Antibody mutations at a charged surface of Pantoea FliT

A surface that mixes acidic, basic and hydrophobic side chains poses an awkward problem: a binder has to cover the oily patches without stripping water from charges that it cannot pair. The flagellar protein FliT from Pantoea presented such a site, spread over helices and a C-terminal loop.

The target sequence was: MTEQDMQLLRDVLIGEATLAILNDNTRVSWPGILNKLNSFLKTESDIHRIDALKLAINDVSDEIKRRDALQRSAMGEFTMNSTDSYDDLTWH

The starting antibody Fv was: VH: EVQLVQSGAEVKKPGASVKVSCKASGYTFTYRNMHWVRQAPGQGLEWIGGIRPSYGETIYRRKFQGRVTMTADTSTSTVYMELSSLRSEDTAVYYCARDILGPLKYWGQGTLVTVSS VL: DVQVTQSPSSLSASVGDRVTITCRSSQSLVGNLGSDLLSWYLHKPGKAPQLLIYEASKRASGVPDRFSGSGSGTDFTLTISSLQPEDFATYYCMQYRYNPLTFGQGTKVEIK

All structures and binding effects described here came from computation, not from measurement. Binder residues are labelled VH or VL, and numbering runs sequentially along each chain. Each candidate was made from the best design so far, called the working design, and compared with it.

The first candidate paired VH I100F with VL L101Y. The isoleucine, in CDR-H3, had rested on target L55, and the leucine, in CDR-L3, on target L89. Grafting the pair onto the starting design improved its predicted grip, and both were kept. VH F100 reached target M6 and D51 as well as L55, while VL Y101 held target L89 and added a hydrogen bond to D87. The larger rings probably filled the interface better, though neither could be credited alone.

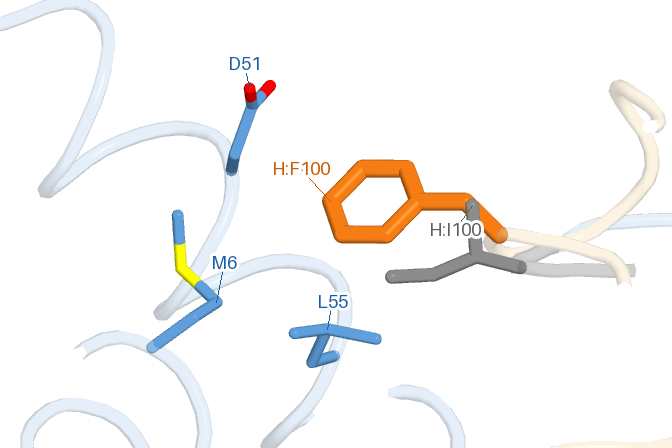
VH I100F beside target M6, D51 and L55, with the old side chain gray, the new one orange and target residues blue. Throughout, dashed lines are the polar contacts of just the one model drawn; the text goes by what most predictions agree on, which may be fewer bonds.

Next came VH G26I in CDR-H1 and VL Y96W in CDR-L3. The glycine had grazed target Q4, and the tyrosine had lain against target Y86. This variant was predicted to lower affinity and was set aside. The tryptophan still met Y86 and the isoleucine only brushed target E3, while VH T28 lost its hydrogen bond to target Q7. A branched residue in place of glycine may have disturbed CDR-H1.

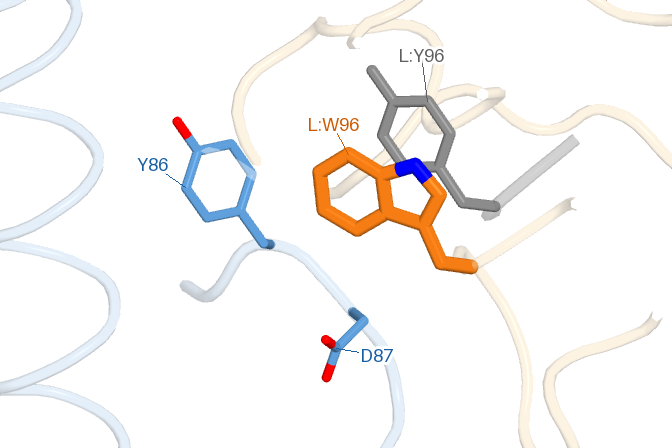
VL Y96W with target Y86 and D87.

VH Y27S changed a CDR-H1 residue with no lasting hold on the target, and VL Y54F changed a framework residue that had touched and hydrogen-bonded to target D51. Our model estimated that together they greatly diminished binding. No reliable bound structure emerged, so the cause was uncertain. Phenylalanine lacked the hydroxyl needed for the D51 bond, and the VH ring may have braced its own loop.

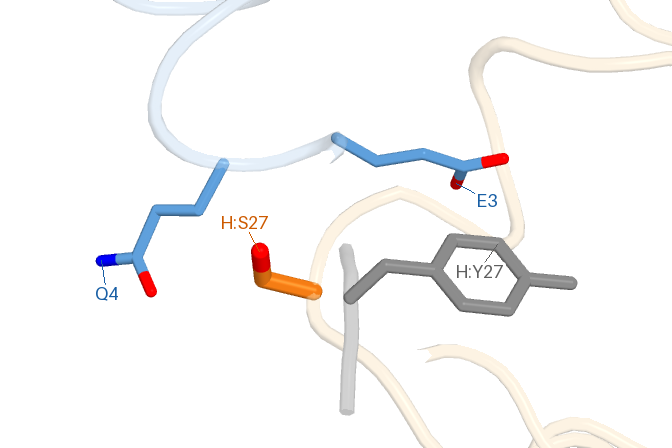
VH Y27S with target E3 and Q4.

The fourth candidate combined VH Y31S in CDR-H1 with VH E57T in CDR-H2. The tyrosine had covered target Q7 and R10, and the glutamate had leaned on target W91 and H92. Adding these mutations sharply loosened the working design's predicted grip. The antibody could not be placed with confidence, and the shorter side chains may have given up contact on both a helix and the terminal loop.

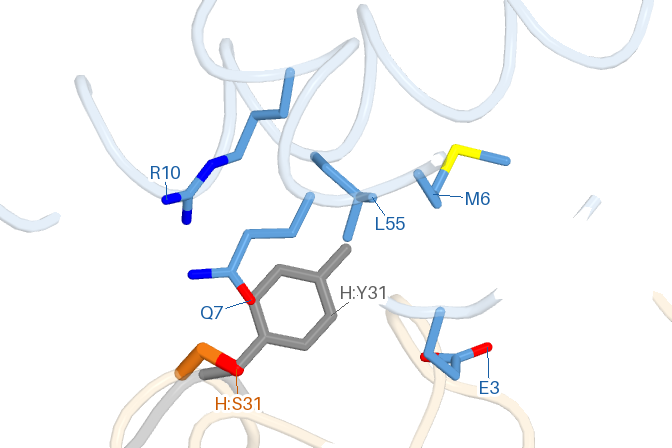
VH Y31S laid onto the earlier design's pose, with target residues including Q7 and R10.

VH R32N was tried with VH E57Q. The CDR-H1 arginine had formed a salt bridge with target D59 and touched L55, though it lay near the like charge of target R10. The glutamate had contacted target W91 and H92. The variant was predicted to be strongly affinity-lowering. Its geometry was unresolved, but losing the D59 bridge plausibly cost more than any relief from repulsion returned.

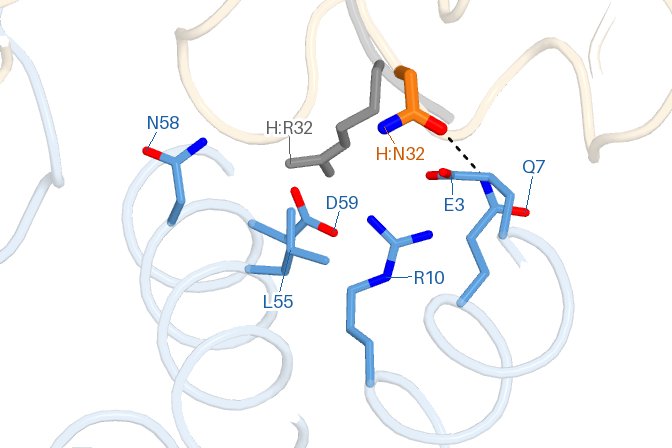
VH R32N amid target residues including R10, L55 and D59.

Another candidate joined VH I59F in CDR-H2 to VL S35V in CDR-L1. The isoleucine had nestled against target L89 and W91, and the serine had hydrogen-bonded to target K54. Our model estimated a large loss of binding and offered no dependable complex. Valine could not replace the serine hydroxyl, and phenylalanine may have crowded the target's loop.

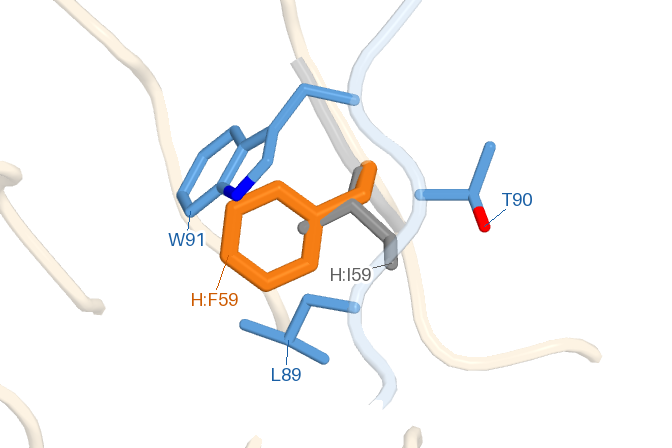
VH I59F laid onto the earlier design's pose, with target L89, T90 and W91.

VH G26T and VH N33Q both fell in CDR-H1, where the glycine had skimmed target Q4 and the asparagine had supported target W91. Grafting them onto the working design greatly loosened its modelled grip. Glutamine still met W91 and threonine found no steady partner, while VH T28 and Y31 both lost contacts with target Q7. As with the earlier isoleucine, replacing the glycine may have reshaped the loop, although the glutamine could also have contributed.

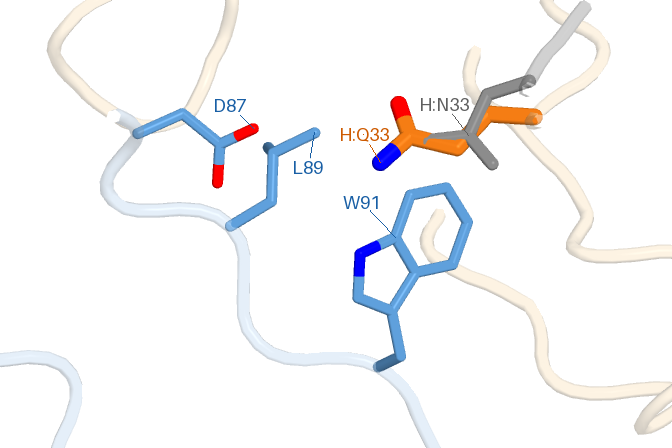
VH N33Q with target D87, L89 and W91.

The eighth candidate carried VH R52K in CDR-H2 and VL N32S in CDR-L1. The arginine had paired with target D62 and lain against W91, and the asparagine had hydrogen-bonded to the backbone of target S85. This variant was predicted to enhance affinity and became the working design. Lysine preserved the salt bridge and the W91 contact, whereas serine hardly reached S85. Elsewhere, VL L33 gained target L41 and K54 and VH I59 gained target T90, while CDR-L3 lost contacts with target D88. The benefit may have come from neighbours settling differently.

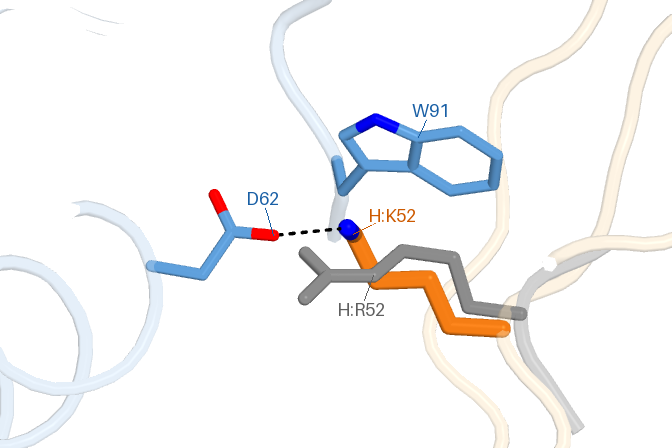
VH R52K with target D62 and W91.

VH T28Y was then combined with VH Y31S. In CDR-H1, the threonine had hydrogen-bonded to target Q7, and the tyrosine had spanned target Q7 and R10. Our model estimated that the pair diminished binding. VH Y28 lay against Q7 without the hydrogen bond, and VH S31 made no lasting contact. A ring at the new position apparently could not make up for those losses.

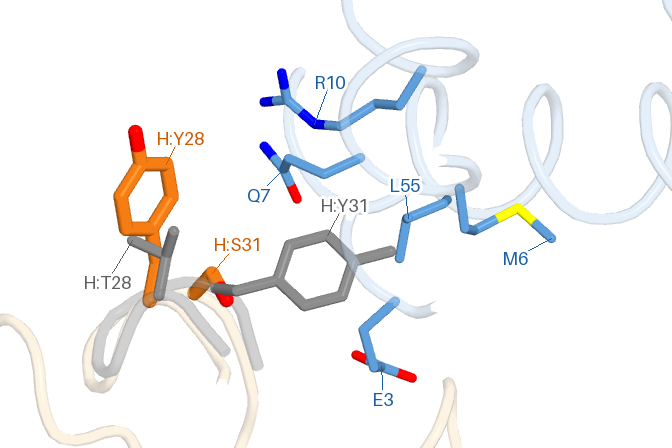
VH T28Y and Y31S with target residues including Q7 and R10.

In CDR-H3, VH L101N accompanied VH Y106F. The leucine had touched target K54, L55, N58 and Y86, and the tyrosine had hydrogen-bonded to target E3. Grafting both onto the working design improved its predicted grip, so they were carried forward. VH N101 stayed against target L55 and formed hydrogen bonds to N58 and the K54 backbone. VH F106 still touched target E3 without the bond, and the VH G26 backbone gained one to target Q4. An amide probably suited this polar stretch of helix better than leucine, though its effect was not isolated.

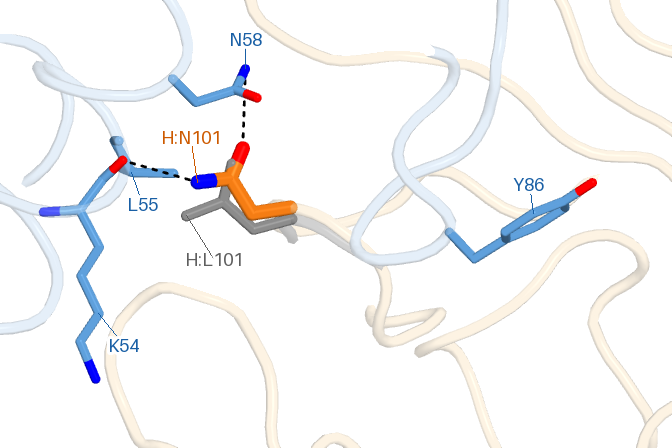
VH L101N with target K54, L55, N58 and Y86.

The next candidate made VL L33Y in CDR-L1 and VL N99G in CDR-L3. The leucine had contacted target L41 and I57, and the asparagine target L89. The variant was predicted to roughly preserve affinity, and the working design stayed as it was. Tyrosine retained I57 but not L41, and glycine only grazed target D88 and L89. These thinner contacts did not explain why the prediction held up.

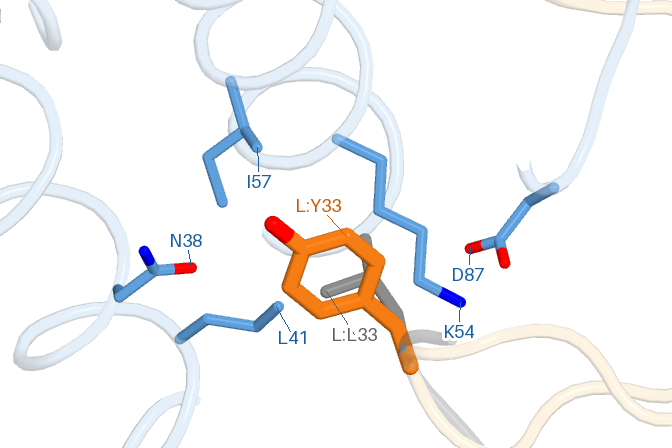
VL L33Y with target residues including L41 and I57.

VH H35Y and VH E57Y replaced a CDR-H1 histidine that had abutted target W91 and a CDR-H2 glutamate that had touched target H92. Our model estimated that they severely diminished binding. With no trustworthy structure to inspect, one possible reading was that the target's terminal loop fitted the original side chains too closely to accept others.

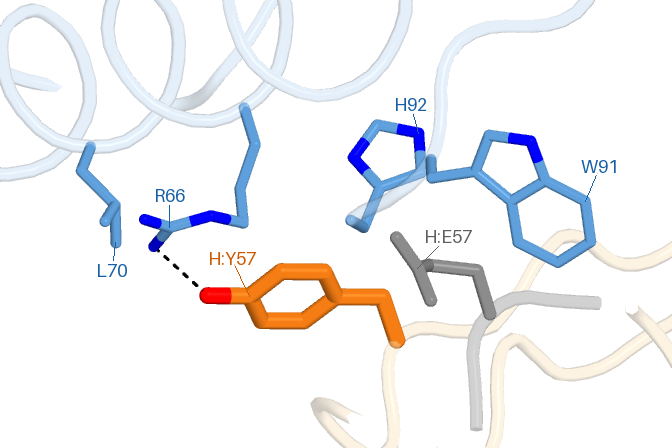
VH E57Y with target R66, L70, W91 and H92.

VH Y31S was next paired with VH N101L. The tyrosine had covered target Q7 and R10, and the asparagine had hydrogen-bonded to target N58 and the K54 backbone. Grafting them onto the working design loosened its predicted grip. The antibody shifted, leucine regained its former packing without the amide's bonds, and serine only brushed target Q7 and D59. VH G26 and T28 also lost their hydrogen bonds, although VH R32 gained one to target Q7. Either mutation could have contributed.

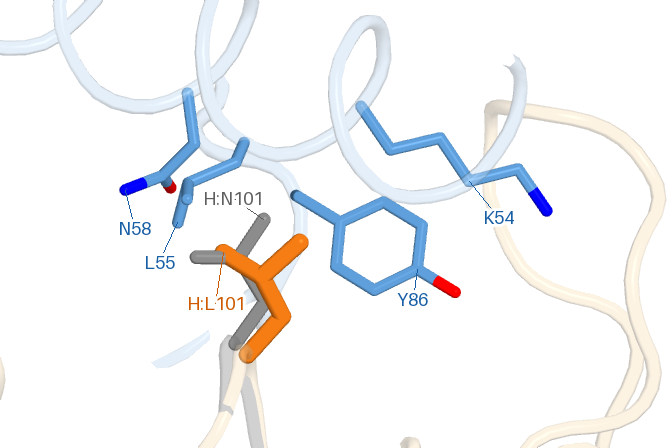
VH N101L with target K54, L55, N58 and Y86.

VH Y31F came with VH G50E. The tyrosine had rested on target Q7 and R10, while the CDR-H2 glycine had lain just within reach of target W91. The variant was predicted to lower affinity greatly, and its binding arrangement was uncertain. A charged side chain forced in beside W91 seemed a likely cause, but the missing tyrosine hydroxyl could not be excluded.

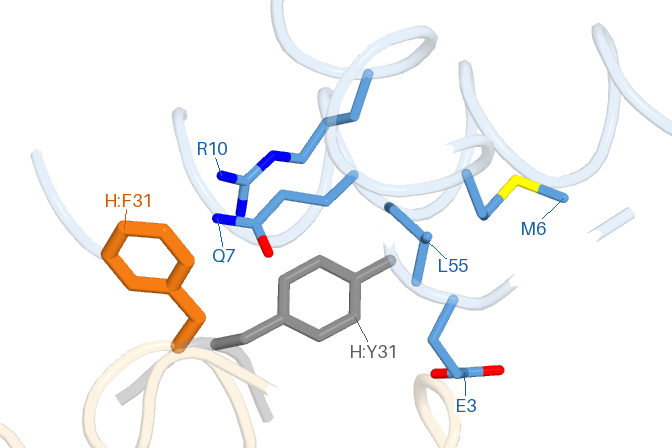
VH Y31F laid onto the earlier design's pose, with target residues including Q7 and R10.

VH R32Y was combined with VL S32D. The arginine had bridged to target D59 and touched L55, whereas the serine had lacked a consistent partner. Our model estimated a large drop in binding. Tyrosine lay against target Q7 and L55 but could not form the salt bridge, and aspartate sat close to target D84. Trading an attractive charge pair for a repulsive one probably outweighed new hydrogen bonds from VH Y31 to target R10 and D11.

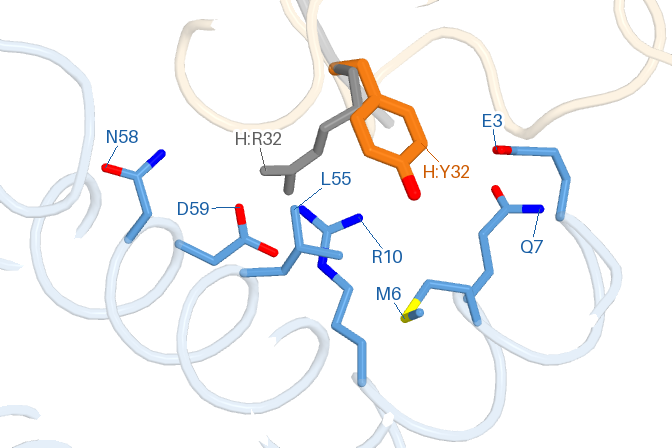
VH R32Y with target residues including Q7, L55 and D59.

VH Y31K accompanied VL R97I in CDR-L3. The tyrosine had spanned target Q7 and R10, and the arginine had skimmed target D87 and D88. Adding both greatly loosened the modelled grip. The antibody sat differently on the target, with isoleucine against target R72 and making backbone hydrogen bonds to L70 and Q71. Lysine found no stable partner, perhaps because target R10 repelled it.

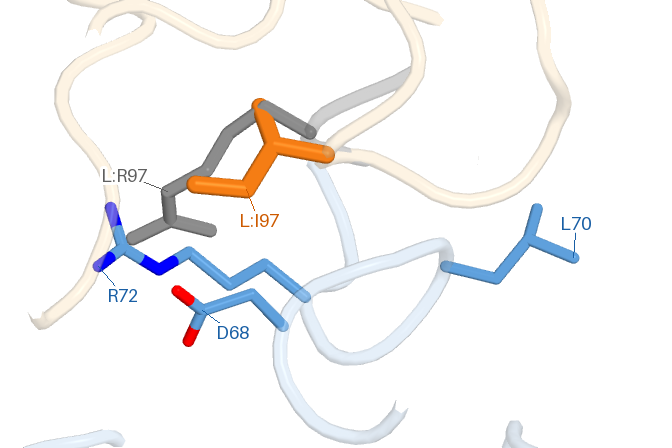
VL R97I, with the old binder laid onto the new pose, near target D68, L70 and R72.

Another candidate joined VH Y31G to VL S32V. The tyrosine had lain across target Q7 and R10, and the serine had made no persistent contact. The variant was predicted to be strongly affinity-lowering and yielded no credible complex. Removing the ring probably left that patch of helix uncovered, though valine's part was unknown.

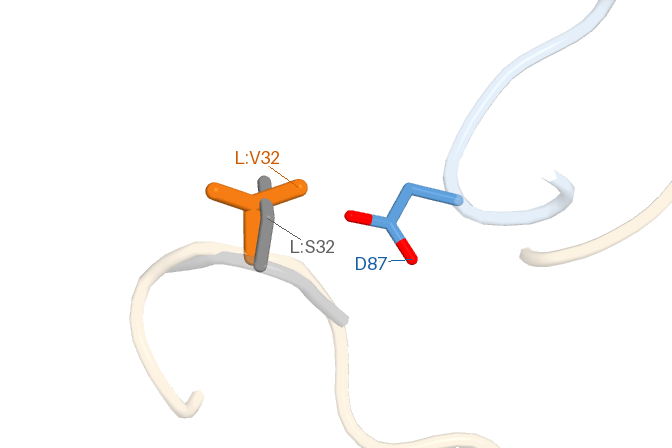
VL S32V laid onto the earlier design's pose, with target D87.

The best design overall was the tenth candidate, which had a confidently modelled interface and was predicted to bind far better than the start. It carried VH R52K, I100F, L101N and Y106F, together with VL N32S and L101Y.

Its sequence was: VH: EVQLVQSGAEVKKPGASVKVSCKASGYTFTYRNMHWVRQAPGQGLEWIGGIKPSYGETIYRRKFQGRVTMTADTSTSTVYMELSSLRSEDTAVYYCARDFNGPLKFWGQGTLVTVSS VL: DVQVTQSPSSLSASVGDRVTITCRSSQSLVGSLGSDLLSWYLHKPGKAPQLLIYEASKRASGVPDRFSGSGSGTDFTLTISSLQPEDFATYYCMQYRYNPYTFGQGTKVEIK

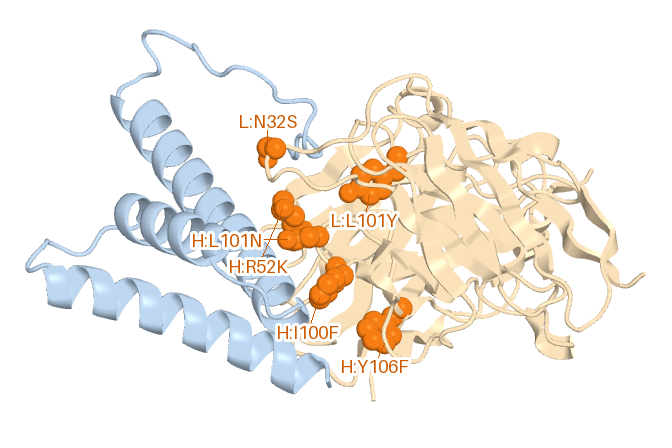
The whole final complex, with the target pale blue, the binder pale orange and side chains that differ from the start as orange spheres.

Along the target's helices, the predictions favored an aromatic ring at VH 100 against target M6 and L55, an amide at VH 101 for N58, and tyrosine at VH 31 over Q7 and R10. They also favored paired charges: VH R32 with target D59, VH K52 with D62, VH R98 and K105 with E3, VL E55 with K54, and VL K58 with D51. Hydroxyls on VH T28, VL S35 and VL Y54 served target Q7, K54 and D51, respectively. At the terminal loop, the preferred design held target L89 with VL Y101 and cradled target W91 with VH N33, H35 and I59.

The predictions argued against enlarging the side chains around target W91, replacing VH G26, G50 or E57, giving up the bridge to target D59, or putting an acid beside target D84. Because every candidate changed two residues, each of these preferences remained an inference about the individual position.